Student: One proline, in a loop of the target, touches two different helices of the binder. The target is bacterial aspartate 1-decarboxylase: MLRTLLKAKLRGGRLTGTELHYEGSIAIDRRLMEAADILAGEQVHVLNLSNGSRLITYAIPAPAASGALALRGAAARLGQTGDEVILLTYAQVDDLEARSFRSRVVHLGKHNRLAGKTPKRKA

The starting minibinder is: SDDEAFFEFFSEQLDFESQEEILEVAKKKLSPKVFEMAKKFLEENKGLSLEELDEKYEEYQRKWLKNWLKKNQ

Backbone model:
């Protein structure tokens, strides 16, 4: 029996752009995709904390360290720059493997950076 | 790419104390071309506090991404 389990969660992110004139997707900074083990074309659920919407789309890679989290196509109608979002991916896991399966939670800080870096000192 | 190197440098969030220190580290770590990109960004924002510079960097990222989205159909 296969179970659908949470694979990855990116928390604390903010949308950095929208673009209506393309097929629906979410452009994600490649560093974030690598940290969350998200492949190009993988299904991504986007929960928008600013407006309460939930949408299902797929990931495309944006330049590494760009901080990109951008909705494309019709998905762009479901958010705007600055909205706080949570990104979720799921896996189909066999029942035996599911017992030890662990999700990956990635925390984002300012500029959608991976959390856990040394904090900047204020001048 | 040059853009990625630029973003990686400013995204590392090292404990800088001044714009002068940022430029000195950039000269050591970045290729000549990417260093000139960093230098130009700092010159355009000369006199700003590090907190104000951080706000300008966020604006730079958003503008850059808007153009990137248009080019990558």
């Amino acid at each position: 029996m296969l179970r659908t389990l949470l694979k990855a969660k990116l928390r604390g992110g903010r949308l950095t752009g929208t673009e209506l004139h393309y097929e629906g997707s979410i452009a994600i900074d490649r560093r974030l995709m690598e940290a969350a083990d998200i492949l190009a074309g993988e299904q991504v659920h986007v929960l928008n904390l600013s407006n309460g919407s939930r949408l299902i789309t797929y990931a495309i890679p944006a330049p590494a360290a760009s901080g990109a989290l951008a909705l494309r196509g019709a998905a762009a109608r479901l958010g705007q720059t600055g909205d706080e979002v949570i990104l979720l991916t799921y896996a189909q896991v066999d029942d035996l493997e599911a017992r030890s399966f662990r999700s990956r939670v990635v925390h984002l800080g300012k500029h959608n950076r991976l959390a856990g870096k040394t904090p900047k000192r204020k001048a | 790419s040059d853009d990625e190197a630029f973003f990686e440098f400013f995204s590392e969030q090292l404990d800088f104390e001044s714009q002068e220190e940022i430029l000195e580290v950039a000269k050591k770590k970045l290729s000549p071309k990417v260093f000139e990109m960093a230098k130009k960004f700092l010159e355009e924002n000369k006199g700003l506090s590090l907190e104000e510079l951080d706000e300008k960097y966020e604006e730079y990222q958003r503008k850059w991404l808007k153009n990137w989205l248009k080019k990558n159909q």

How do they meet?

Tutor: That proline is the target's P63. The binder's first and fourth helices lie against its loop, and the fourth also reaches the target's H111 and Y22. All structures and binding effects here are computed, not measured. Each step compares a swap in the binder with the baseline, the best design so far.

Student: Could Q13->V weaken the interaction?

Tutor: Unlikely; predicted binding stays similar. This loop glutamine only grazes the target's R113 and K120, and valine makes no lasting contact. The baseline stays.

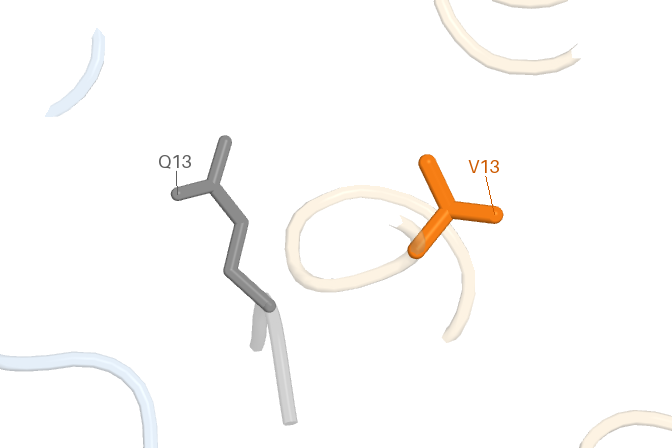
Q13->V with the old binder overlaid and no target residue near enough to draw; close-ups show old side chains gray, new ones orange and target residues blue. Dashes in these pictures mark polar contacts in a single prediction; only those that persist from model to model count as bonds in the text.

Student: Should K28->E bind worse than the baseline?

Tutor: No, it is predicted to bind about the same. Neither residue engages the target from this spot on the second helix, so K28 stays.

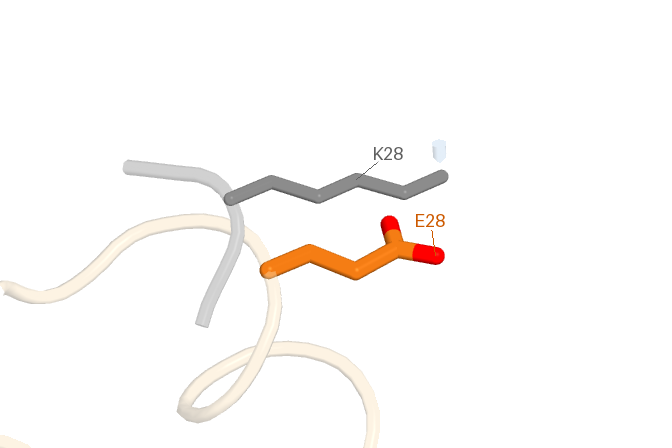
K28->E, with no target residue in range.

Student: K63->E: good idea or bad?

Tutor: Neither; modelled binding holds steady. This fourth-helix position has no stable target contact with either charge, though the binder's L69 loses its packing on target A70. The swap is dropped.

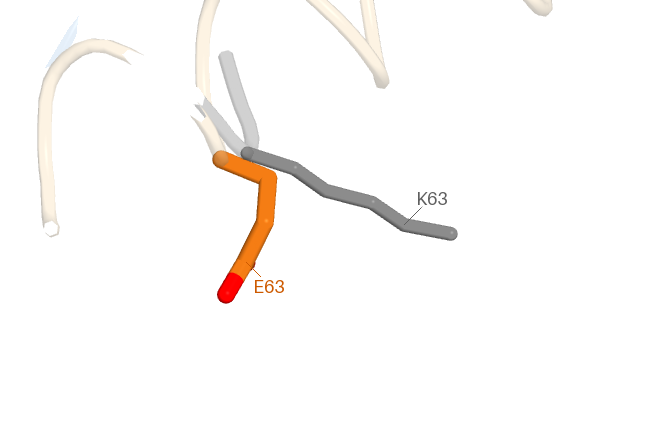
K63->E, with no target residue close enough to show.

Student: Does D15->E raise, lower or preserve binding?

Tutor: It is predicted to preserve it. The loop aspartate brushes the target's K120 and R121, and glutamate brushes P119 and K120. The binder's D54 gains a salt bridge to target R113, but the baseline is unchanged.

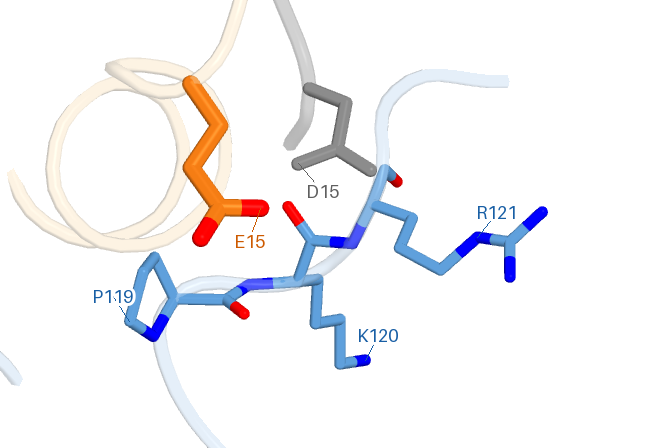
D15->E with the old binder overlaid, beside target P119, K120 and R121.

Student: Could W68->F weaken binding?

Tutor: Yes, the model expects it to. The tryptophan, on the fourth helix, rests against the target's A62 and P63. Phenylalanine yields no reliable pose, perhaps because its smaller ring covers too little of that nonpolar surface. W68 stays.

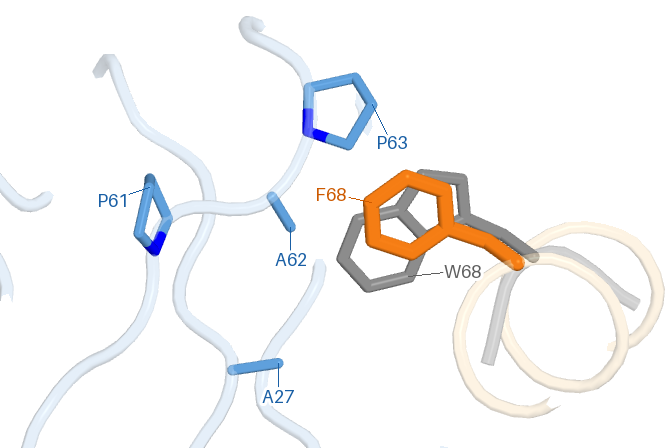
W68->F near target A27, P61, A62 and P63.

Student: Would E17->D fall behind the baseline?

Tutor: No, the prediction is about level. Neither acid holds on to the target from this loop position, and E17 remains.

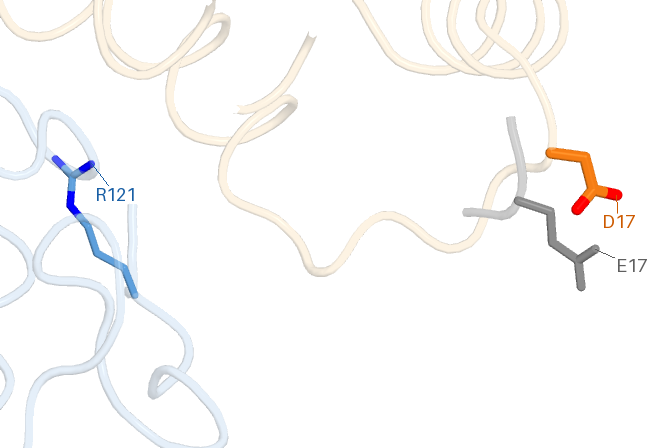
E17->D near target R121.

Student: Is F7->I a good idea or a bad one?

Tutor: Bad; predicted binding drops. F7, on the first helix, lies against the target's A65 and S66. With isoleucine the binder's placement is uncertain. A flat ring may fit this loop better than a branched chain, so F7 is kept.

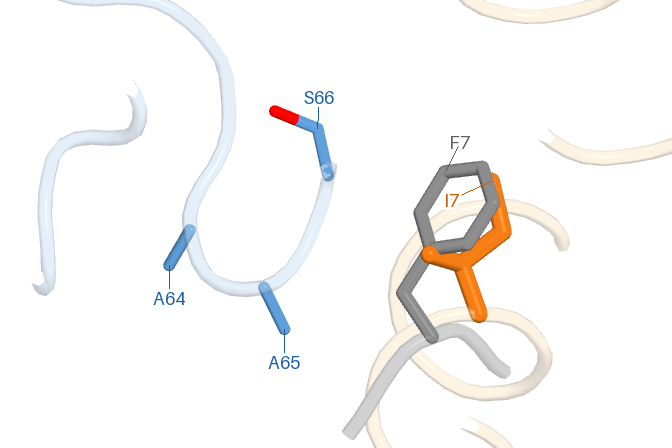
F7->I beside target A64, A65 and S66.

Student: Which way does Q61->R move binding?

Tutor: Up, in the prediction. The fourth-helix glutamine hydrogen-bonds to the backbone of target S66. Arginine keeps that bond, packs on S66 and also bonds to the backbone of the target's A65 and H111. Its reach and hydrogen-bond donors plausibly outweigh the like charge of target R113 nearby. The binder's D54 leaves target K110 and H111, and both D54 and E58 form salt bridges with R113. This is the new baseline.

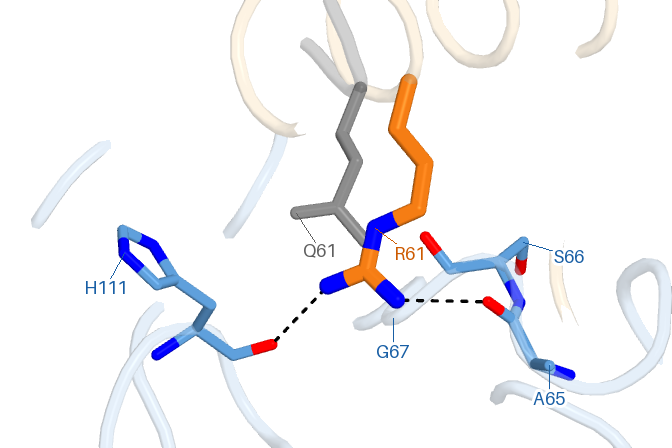
Q61->R among target A65, S66, G67 and H111.

Student: Could R61->V weaken the interaction?

Tutor: Unlikely; it should stay similar in the model. Valine keeps only the packing on target S66, so arginine's hydrogen bonds appear dispensable. The salt bridges to target R113 go, but so does the nearby like charge. Possibly in compensation, the binder's D54, S11 and R62 regain contacts with the target's K110, R113 and T81, respectively. R61 stays.

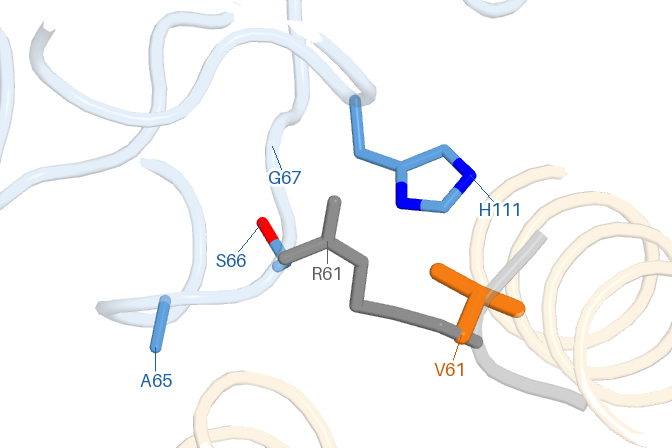
R61->V among target A65, S66, G67 and H111.

Student: Should E58->K bind worse than the baseline?

Tutor: Yes, far worse by prediction. This fourth-helix glutamate packs on the target's H111 and pairs with its R113. Lysine gives no dependable pose, probably because it turns attraction into repulsion. The swap is discarded.

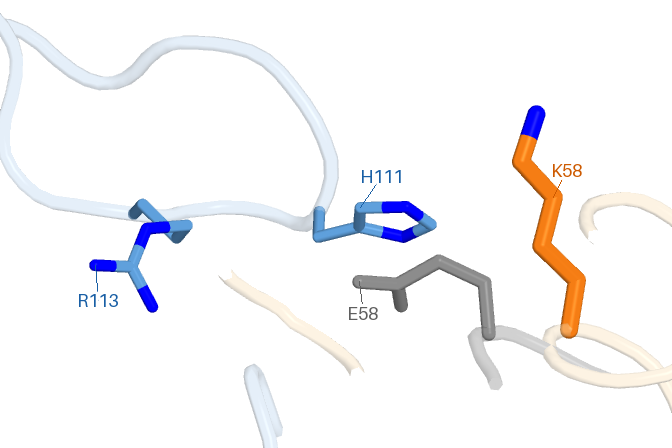
E58->K beside target H111 and R113.

Student: L14->E: helpful or harmful?

Tutor: Neither; computed binding holds. Neither side chain makes steady contact with the target from this loop, and L14 stays.

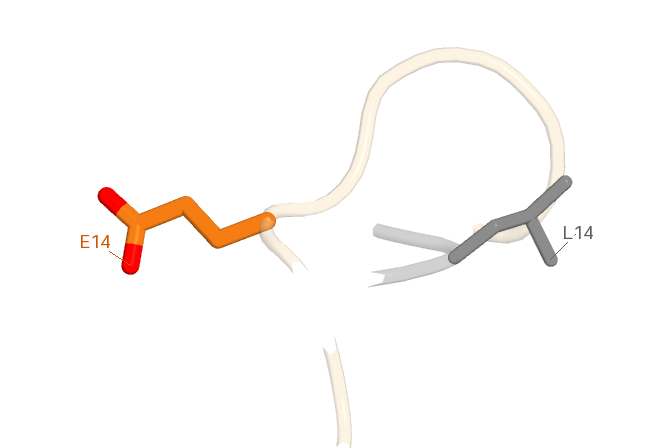
L14->E with the old binder overlaid and no target residue in range.

Student: Does F7->W raise, lower or preserve binding?

Tutor: It lowers predicted binding. In this baseline F7 packs on target A65, and tryptophan leaves the pose unresolved. Since isoleucine also loses, the spot seems to need phenylalanine's size and shape, beyond mere hydrophobicity. F7 remains.

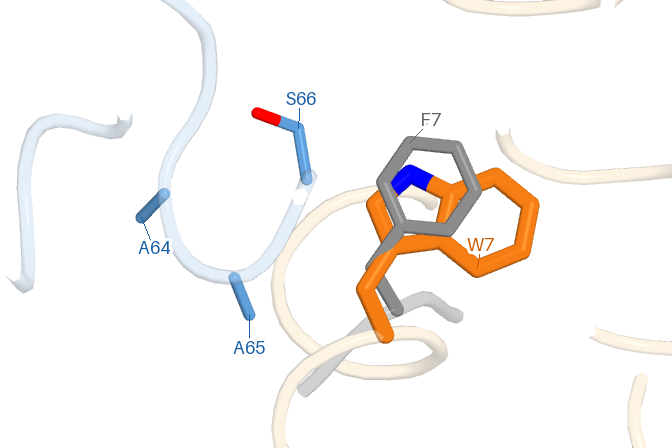
F7->W beside target A64, A65 and S66.

Student: Could E4->F weaken the interaction?

Tutor: Yes, the predicted loss is large. From the first helix, E4 forms a salt bridge with the target's R30, packs on P63 and A64, and hydrogen-bonds to the A64 backbone. Phenylalanine can supply neither polar link, which may be why no trustworthy pose emerges. E4 stays.

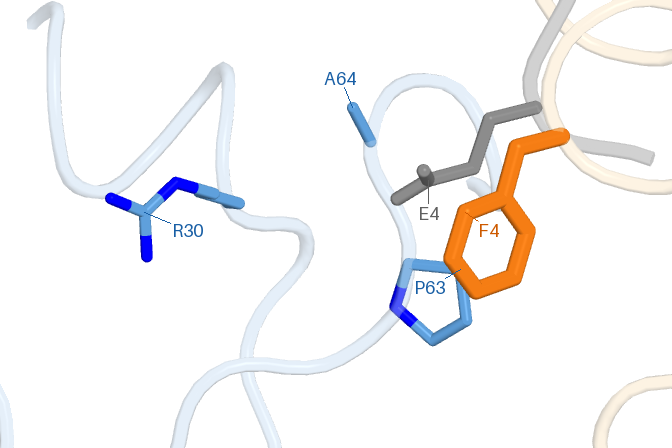
E4->F near target R30, P63 and A64.

Student: Would R61->S do worse than the baseline?

Tutor: Yes, it is expected to bind far worse. Arginine's links to the target's A65, S66 and H111 give way to an uncertain pose. Lost hydrogen bonds cannot be the whole reason, since valine manages without them. Serine may be too small and polar to pack on S66. R61 is kept.

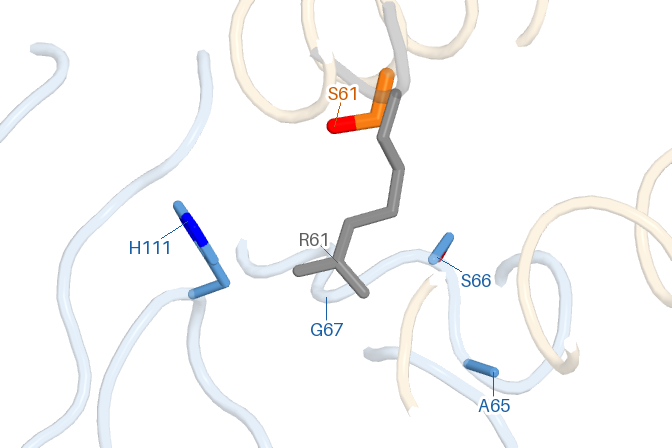
R61->S among target A65, S66, G67 and H111.

Student: W68->D: good idea or bad?

Tutor: Bad; modelled binding falls sharply, and no credible pose replaces the packing on target A62 and P63. Aspartate is small and charged, and it fares worse than phenylalanine, suggesting this patch needs broad nonpolar cover. W68 remains.

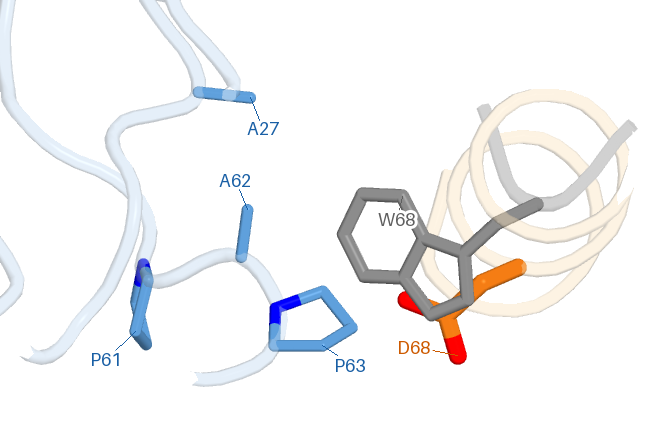
W68->D near target A27, P61, A62 and P63.

Student: What does K71->V do to binding?

Tutor: It preserves it, according to the model. Late in the fourth helix, lysine has no steady target contact and valine only skims target Y22. The baseline stands.

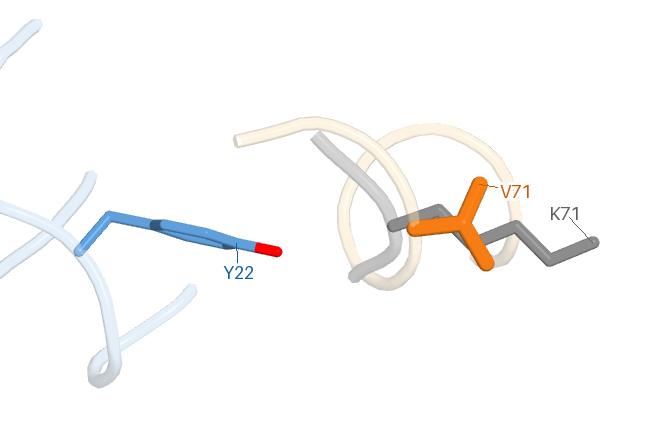
K71->V near target Y22.

Student: Could L69->F weaken binding?

Tutor: Unlikely; it is predicted to strengthen it. In the baseline this fourth-helix leucine packs only on target A70. Phenylalanine reaches the target's A27 and R72 as well, so the larger ring seems to cover more of these strands. F69 joins R61 in the baseline.

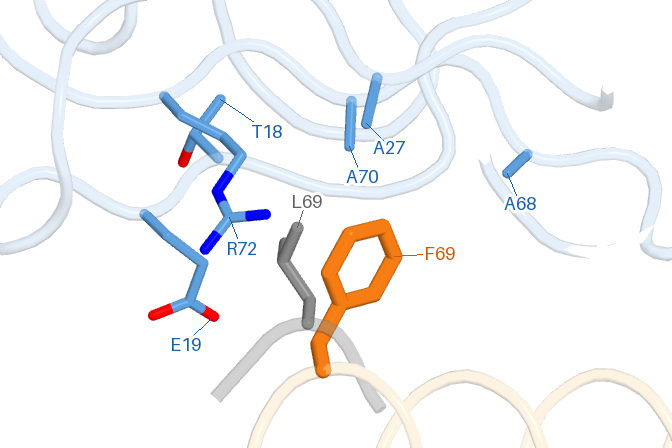
L69->F among target T18, E19, A27, A68, A70 and R72.

Student: Should E12->Y bind worse than the baseline?

Tutor: No, it is expected to bind better. The loop glutamate has no stable target contact. Tyrosine packs on the target's R31, A65, R113, L114 and P119 and hydrogen-bonds to the L114 backbone, apparently filling an unused niche that suits a ring with a polar tip. The binder's L14 gains contact with target T118, while its E8 leaves target A65. Y12 enters the baseline.

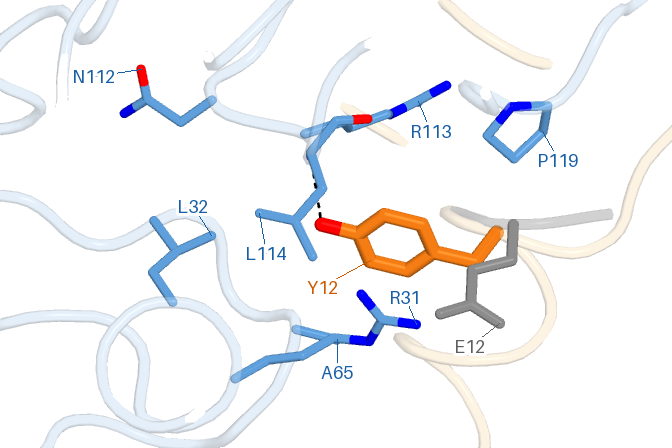
E12->Y among target R31, L32, A65, N112, R113, L114 and P119.

Student: E4->W: good idea or bad?

Tutor: Bad; predicted binding drops steeply. Glutamate's links to the target's R30, P63 and A64 give way to no reliable pose. As with phenylalanine, lost charge, added bulk or both could be responsible. E4 stays.

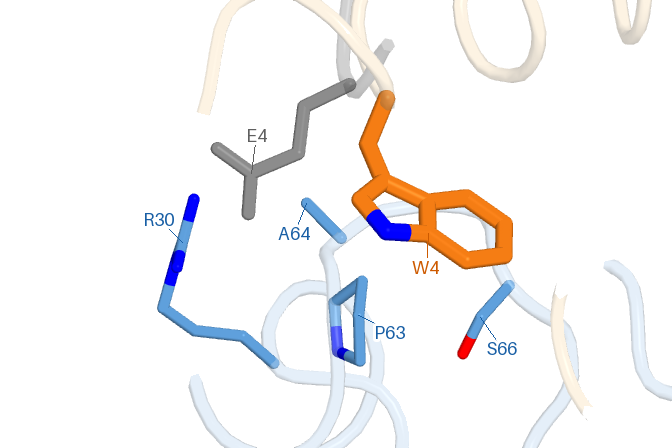
E4->W near target R30, P63, A64 and S66.

Student: Which design comes out best?

Tutor: The one carrying Q61->R, L69->F and E12->Y. It has a confidently modelled interface and is predicted to bind far better than the start: SDDEAFFEFFSYQLDFESQEEILEVAKKKLSPKVFEMAKKFLEENKGLSLEELDEKYEEYRRKWLKNWFKKNQ

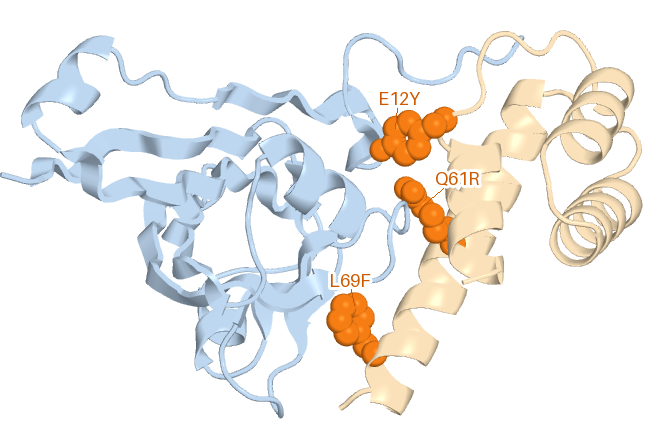
The final complex, with the target pale blue, the binder pale orange and the changed side chains as orange spheres.

Student: So what does this target want from a binder?

Tutor: The predictions favor well-fitted aromatics: the binder's F7 on target A65 and S66, W68 on A62 and P63, F69 on A27 and A70, and Y12 between R31 and L114. They favor acids facing the target's arginines, E4 at R30 and E58 at R113. Binder position 61, against target S66, does well with arginine or valine.

They argue against aromatics at binder position 4, isoleucine or tryptophan at 7, lysine at 58, serine at 61 and smaller residues at 68. Swaps at positions with little target contact mostly change little, unless, like Y12, the new side chain reaches fresh surface.